The target is a DNA-binding MarR family transcriptional regulator from Actinoplanes.

Target sequence: MSSGANPLALEKQVGYALSLASRAVVAVYRPLLTAVGLTHAQYLVMLALWQHGPMSVRRLGRLLQHDSGTLSPLLQRLEALGFVRRDRDPADQRGVTVTVTAEGYVLRSRVESIPSAVQDRLGMPVEEIEHLHAVLGDVVAVARSAASEETPR

Starting binder sequence: SSYEEDSEEWYKEMDKKWSFVQSLLGEDAADEALVVVFYAELASGSFSDALDGMIEYLRDNGLGARELARRMLEFIDDNPFFEEYREVFERFA

Backbone model:
């Protein structure tokens, strides 16, 4: 009687669905990235640096939605692997700049197949993935705007 | 703290903290712990400070890999998002 129109049903909650989808997709990446010696967090850092070139740790944090405390150990590990270099930023006397090394650019070719391999394992056509990405981008923008507003009375 | 956030000195202190974690778990398990931190922080935006506090607590009290792994397993118990990382830490308990 009342069960068919329950607005509080767990399976109808968009936030819960997003959490499940995120977990499921990250799990698909993990074995593929492990095969090339990377974690997903390391991969995302490298993606940002390959795309945008050298940048400060603070700017990298804004791109990845993390503070410098979360990024610092990731960068230490990537530097130990020889993929990045951290230097004092000459334009910002107190800042640290991250630069991809020659080995870090060689790494890029080793992961070129990861996006298509993930797509293949998901079984989703590229146009479906692109549409999903666009929708999620809109969701993030709207949610950020809503979260920064004062609560109405 | 006596260091300015995002300064070169601040990053060196963070490196020392994380090198401690690597010394306890080895590089592979420490890398997996960072994935848990990365996604926990992305989901809530407050996890990195809690992790720093945990590392300082372990160091200040002379605690090792077993206690670090136990705390990670307790977090995974409360956050099923990370269930696939459980095996990484169980071998230290």
């Amino acid at each position: 009687m009342s069960s068919g129109a329950n607005p509080l049903a767990l399976e109808k909650q968009v936030g819960y669905a997003l959490s499940l989808a995120s977990r499921a997709v990250v799990a698909v990446y993990r074995p593929l990235l492990t095969a090339v010696g990377l974690t997903h967090a390391q991969y995302l850092v490298m993606l940002a640096l390959w795309q945008h070139g050298p940048m400060s740790v603070r700017r990298l944090g804004r791109l990845l939605q993390h503070d410098s405390g979360t990024l610092s150990p990731l960068l230490q590990r990537l530097e130990a692997l020889g993929f990045v270099r951290r230097d004092r930023d000459p334009a910002d006397q107190r800042g640290v700049t991250v630069t991809v090394t020659a080995e870090g650019y060689v790494l890029r070719s080793r992961v070129e197949s990861i996006p298509s391999a993930v797509q293949d394992r998901l079984g989703m056509p590229v146009e479906e993935i692109e549409h999903l990405h666009a929708v999620l981008g809109d969701v993030v923008a709207v949610a950020r705007s809503a979260a920064s507003e004062e609560t109405p009375r | 703290s006596s260091y300015e956030e995002d300064s070169e000195e601040w990053y060196k202190e963070m490196d020392k903290k994380w090198s401690f974690v690597q010394s306890l778990l080895g590089e592979d398990a420490a890398d997996e712990a960072l994935v848990v931190v990365f996604y926990a922080e992305l989901a809530s935006g407050s996890f990195s400070d809690a992790l720093d506090g945990m590392i300082e607590y372990l160091r200040d009290n002379g605690l090792g890999a077993r206690e670090l792994a136990r705390r990670m397993l307790e977090f995974i118990d409360d956050n099923p998002f990370f269930e696939e990382y459980r095996e990484v830490f169980e071998r230290f308990a």

All structures and binding effects described here come from computation, not from measurement.

The predicted effect of the binder replacement W10N on binding is strongly detrimental. In the starting design, which is the first reference, W10 in helix 1 rests against target S68 and G69. With asparagine there, the binder cannot be placed reliably on the target. Glycine leaves the target backbone exposed, and a broad indole ring probably covers that surface in a way a small amide cannot.

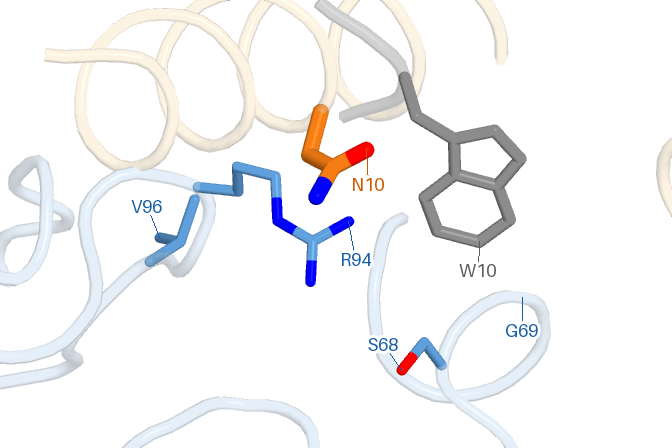
W10N, with the variant overlaid on the reference pose near target S68 and G69; in the close-ups, old side chains are gray, new ones orange and target residues blue. Throughout, dashed lines are the polar contacts of just the one model drawn; the text counts only contacts that most of the models share.

With F81Q+E84D, binding is expected to fall far below that of the reference. Binder F81, in a loop, lies against target S22 and R23, while E84 in helix 5 touches target A27 and shares a backbone hydrogen bond with target R30. The variant has no dependable bound arrangement. Loss of the aromatic ring or shortening of the acid could be responsible, and the two cannot be separated here.

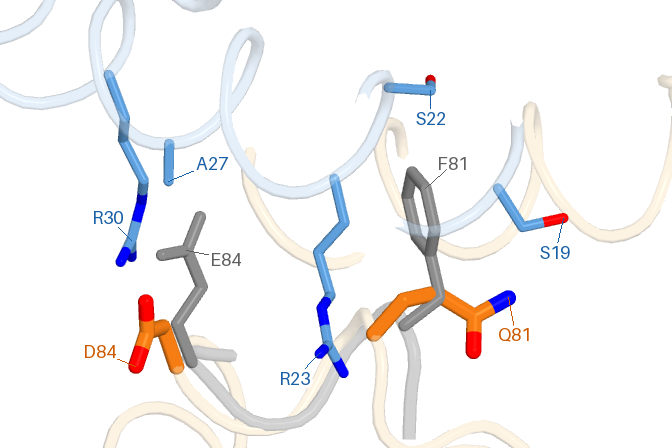
F81Q+E84D, overlaid on the reference pose near target S22, R23, A27 and R30.

The E5K variant should, by prediction, bind the target much less tightly than the reference. Binder E5 lies in the N-terminal loop and only grazes target R58, yet the charge reversal leaves the placement of the whole binder uncertain. So marginal a contact does not explain so large an effect in this background.

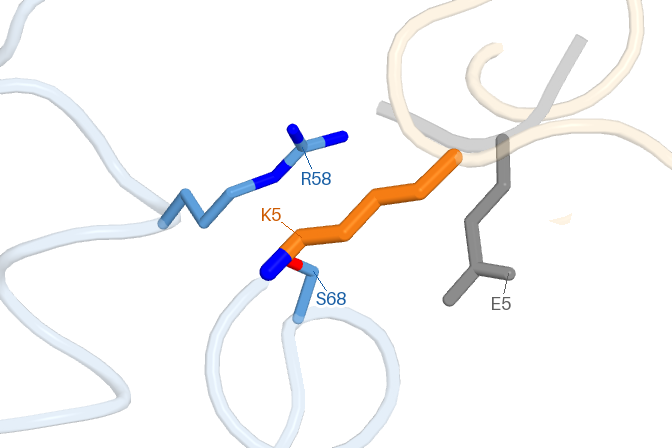
E5K, overlaid on the reference pose near target R58 and S68.

In the E4D+W10Y variant, modelled recognition of the target is much poorer. The reference has a salt bridge from binder E4 to target R94, as well as the W10 ring over target S68 and G69. Both replacements keep the chemical class but reduce the size of the side chain, and no credible complex emerges. Reach and ring area may matter here, although neither replacement is tested alone.

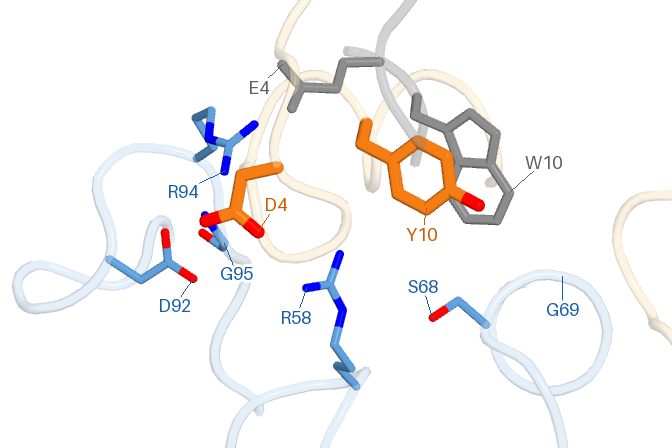
E4D+W10Y, overlaid on the reference pose near target S68, G69 and R94.

For V35D+L58V, the predicted effect on affinity is beneficial. Binder V35 in helix 2 makes a simple packing contact with target T39. Aspartate keeps it and adds a hydrogen bond to the backbone of target A41. This residue lies near the start of a target helix, where free backbone amides make good partners for a carboxylate. Binder position 58 in helix 3 has no persistent contact before or after. Elsewhere, binder Y11 loses its packing and hydrogen bond with target S68, and binder E84 its bond with target R30. The new bond from D35 is a plausible source of the gain, but a contribution from L58V is not excluded. This variant becomes the reference.

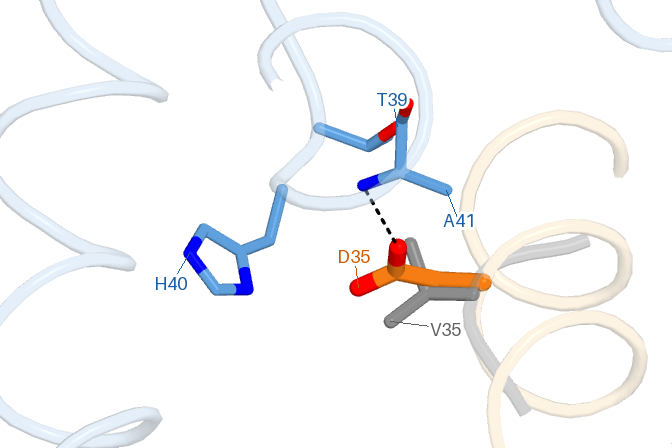
V35D beside target T39, H40 and A41.

The computed effect of E41M+D49E on binding is favorable. In the reference, binder E41 in helix 2 touches target H66 and T70, and both it and binder D49 in helix 3 sit close to the negative charge of target D67. Neutral M41 keeps the T70 contact, while E49 has no lasting contact with the target, so relief of charge repulsion is a likely explanation. Hydrogen bonds also form from binder Y11 to target S68 and from binder D35 to target T39, whereas binder F81 and Y85 lose their packing against target R23 and R30, respectively. Both replacements are carried forward.

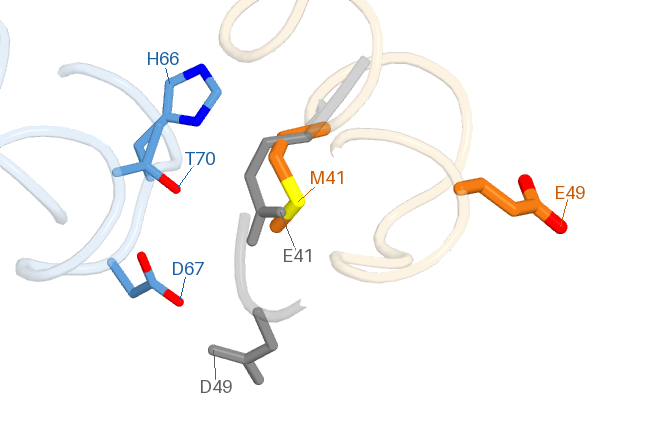
E41M+D49E beside target H66, D67 and T70.

Once A30H is introduced, binding is expected to decrease sharply relative to the reference. Binder A30 in helix 2 makes no sustained contact with the target, and the histidine variant cannot be positioned with confidence. No lost contact accounts for this. The larger ring might disturb the neighboring binder residues E27 and D31, which both hold target R77.

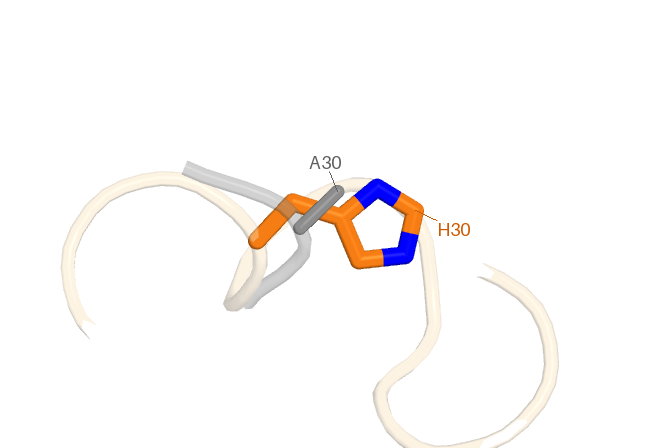
A30H, with no target residue near enough to be drawn.

The D31F variant is predicted to bind far less tightly than the reference. Binder D31 in helix 2 lies against target R77 and forms a salt bridge with it. Phenylalanine removes the charge and puts a bulky nonpolar ring in a polar site, and the variant has no well-defined binding mode. The site appears to need a small acidic side chain.

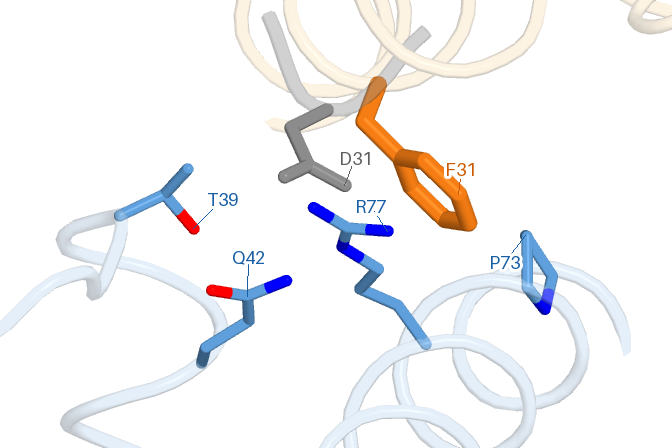
D31F near target T39, Q42, P73 and R77.

Predicted recognition of the target is poorer in the Y11N+M14Y variant. Binder Y11 in helix 1 fits among target V57, S68, S72 and V96 and hydrogen bonds to S68, whereas N11 only brushes target S72, R86 and V96. Tyrosine at binder position 14 preserves the contacts that methionine makes with target G69 and S72. Binder D35 gains a bond to the backbone of target H40, but the reference is retained. The contacts point to the loss of the Y11 ring from a partly hydrophobic site as the likelier cause.

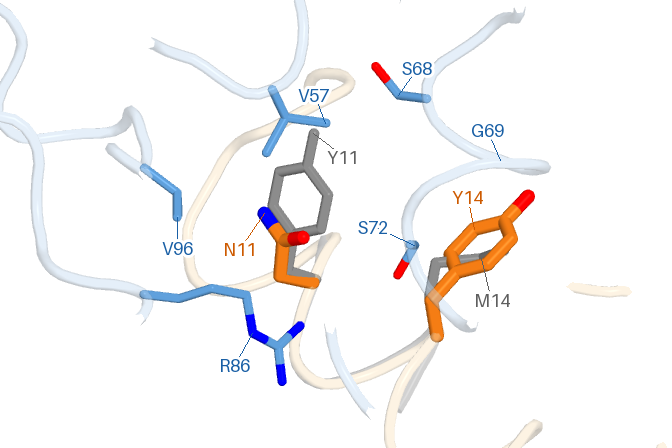
Y11N+M14Y among target V57, S68, G69, S72, R86 and V96.

The expected effect of E27D+D31E on affinity is strongly detrimental. Binder E27 and D31, one helical turn apart, each touch target R77 and pair with its charge. Exchanging them preserves the net charge but shortens one side chain and lengthens the other, and no reliable complex is obtained. This suggests that the position of the carboxylates matters as well as their presence.

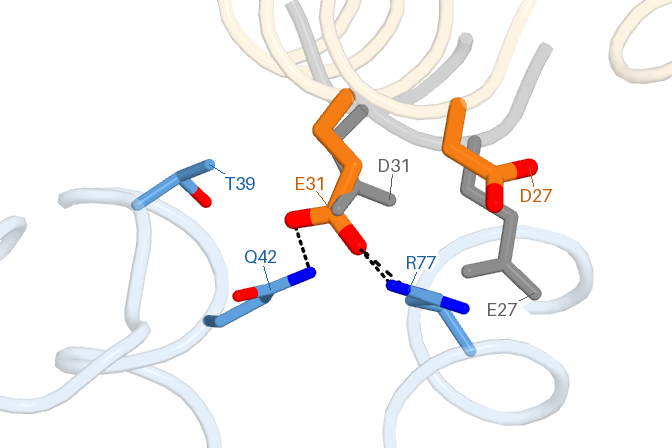
E27D+D31E near target T39, Q42 and R77.

The effect of F47M on binding is computed to be favorable. Binder F47 in helix 3 has no regular contact with the target, while M47 lightly touches target G69 and T70. Binder D35 also gains a hydrogen bond to the backbone of target H40. The flexible methionine may let the neighboring helices settle better against the target, though its own contacts are too faint to explain much. As the only replacement, it can be credited with the improvement, and it enters the reference.

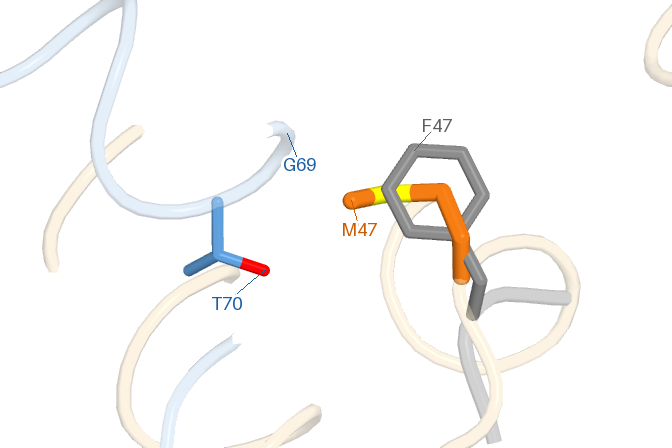
F47M beside target G69 and T70.

With W10Y+M41R, binding is expected to decrease relative to the reference. Binder Y10 still covers target G69 but gives up the contact that tryptophan makes with target S68. Binder R41 keeps the contact with target T70, adds a hydrogen bond to it and reaches target H66. Elsewhere, binder D15 gains a bond to target S72, but binder E5 comes near the similarly charged target D67, and the bonds from binder D31 to target Q42 and from binder D35 to the target H40 backbone disappear. Every variant with a smaller residue at position 10 fares worse, which suggests that tryptophan is preferred, but the part played by M41R is unresolved.

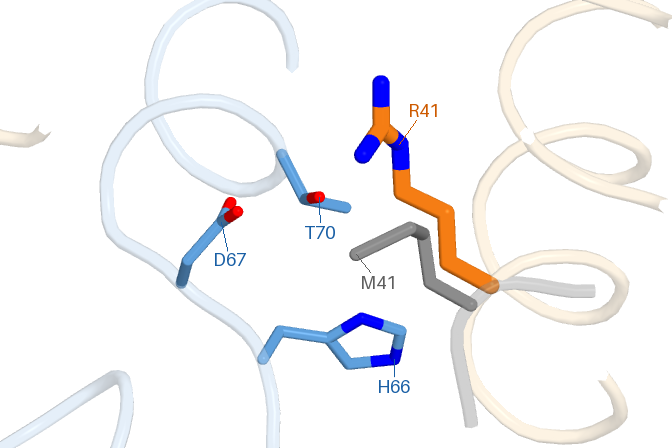
M41R beside target H66, D67 and T70.

According to the prediction, the E8G+D15S variant should bind much less tightly than the reference. Binder E8 and D15, both in helix 1, form salt bridges with target R88 and R86, respectively. G8 no longer engages the target, and S15 offers only a hydrogen bond to target Q76, a residue that D15 already touches. The binder shifts on the target, so that its D6 loses target R58 and its Y11 loses target V96. New contacts from binder F38, M41 and P80 do not compensate. The acids probably anchor helix 1 to the arginines of the target strands, and glycine may also destabilize the helix.

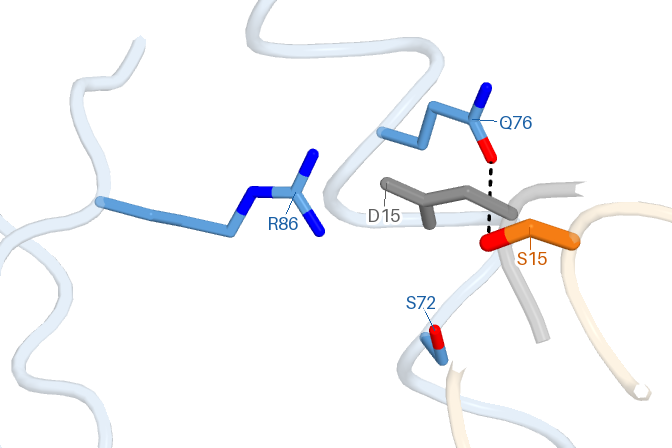
D15S near target S72, Q76 and R86.

In the D6H+M14I variant, computed recognition of the target is much poorer. Binder D6, in the N-terminal loop, forms a salt bridge with target R58 and a hydrogen bond with target S68. H6 hydrogen bonds to both and still lies against R58, but the charge pairing is gone. Branched I14 makes only glancing contact with target G69, S72 and P73, where methionine sits firmly against the first two. Binder Y11 also loses target V57, and binder D31 its bond to target Q42. Weaker electrostatics and looser helix 1 packing may both contribute.

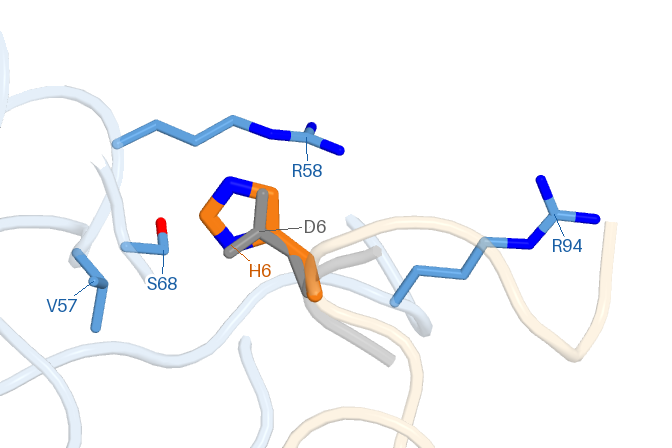
D6H near target V57, R58, S68 and R94.

For Y39W+L42I, a detrimental effect on affinity is expected. Binder Y39 in helix 2 touches target V26 and hydrogen bonds to target H40. W39 spreads over target V26, H40 and L44 but lacks that bond. Binder I42 sits against target H66, where leucine only skims target L64, Q65 and H66. Hydrogen bonds from binder D31 to target Q42 and from binder D35 to target T39 are also lost. The added nonpolar contact apparently does not repay the loss of polar interactions along this helix.

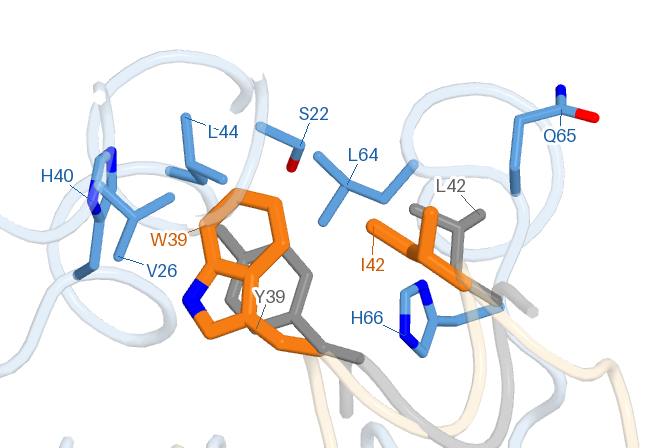
Y39W+L42I near target V26, H40, L44, L64, Q65 and H66.

The predicted effect of E5K+G53A on binding is favorable. Binder E5 is in weak contact with target R58 and S68, whereas K5 forms a salt bridge with target D67. Binder position 53 stays off the interface, and alanine there may stabilize helix 3. The bond from binder D31 to target Q42 is lost. E5K alone is strongly detrimental in the starting design, so its value evidently depends on context. One possibility is that the earlier changes near target D67 allow the lysine to pair there; another is that G53A supplies the benefit. Both replacements join the reference.

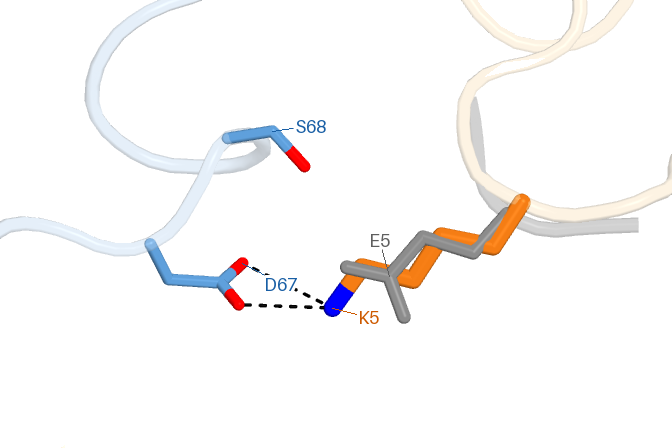
E5K beside target D67 and S68.

Once E27P+A30H is introduced, binding is expected to drop below that of the reference. Binder P27 loses both the packing and the salt bridge that glutamate has with target R77. Binder H30 now leans against that arginine, which alanine does not reach, but it brings no negative charge. Binder D35 and M41 gain contact with target A41 and H66, respectively, while binder L34 loses target L74. The missing salt bridge is a plausible cause, although proline may also distort helix 2 and A30H is already unfavorable alone. The reference is unchanged.

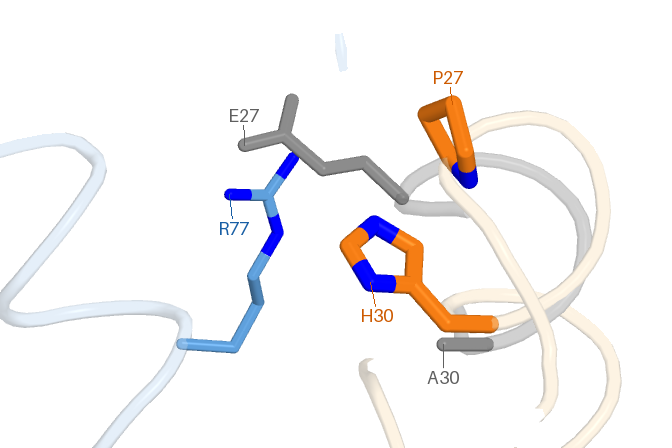
E27P+A30H beside target R77.

The best design is therefore the E5K+G53A variant, which carries E5K+V35D+E41M+F47M+D49E+G53A+L58V relative to the starting binder. It is predicted to bind far better than the start, with a confidently modelled interface.

Final binder sequence: SSYEKDSEEWYKEMDKKWSFVQSLLGEDAADEALDVVFYAMLASGSMSEALDAMIEYVRDNGLGARELARRMLEFIDDNPFFEEYREVFERFA

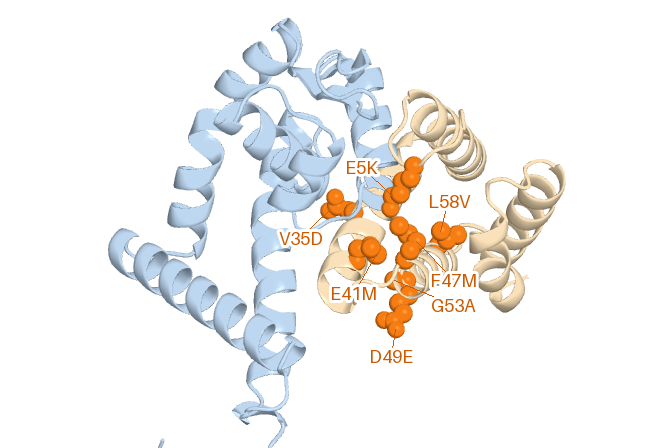
The final complex, with the target in pale blue, the binder in pale orange and side chains that differ from the start as orange spheres.

The predictions favor a binder that meets this target's arginines with well-placed acids: E4 for target R94, D6 for R58, E8 for R88, D15 for R86, E32 for R30, and E27 with D31 for R77. Variants that remove or resize these acids fare worse wherever tested, though mostly with two replacements at once. Target D67 calls for the opposite treatment, with acids kept at a distance, neutral methionine at binder position 41 and, in the final background only, lysine at position 5.

Between the charged sites, the modelled interface rests on large side chains. Binder W10, Y11 and M14 cover the target surface around S68, G69 and S72, with Y11 extending to V57 and V96. Binder W18 and L34 lie over target P73, and F38 contacts target A41, L44, H66 and L74, although these three binder positions are not varied. Near target T39 to A41, the favored designs have hydrogen-bonding residues, namely D35 and Y39, and they have flexible methionine at position 47. The predictions argue against smaller residues at binder positions 10 and 11, bulky rings at 30 and 31, and exchanging a salt bridge or hydrogen bond for additional packing alone.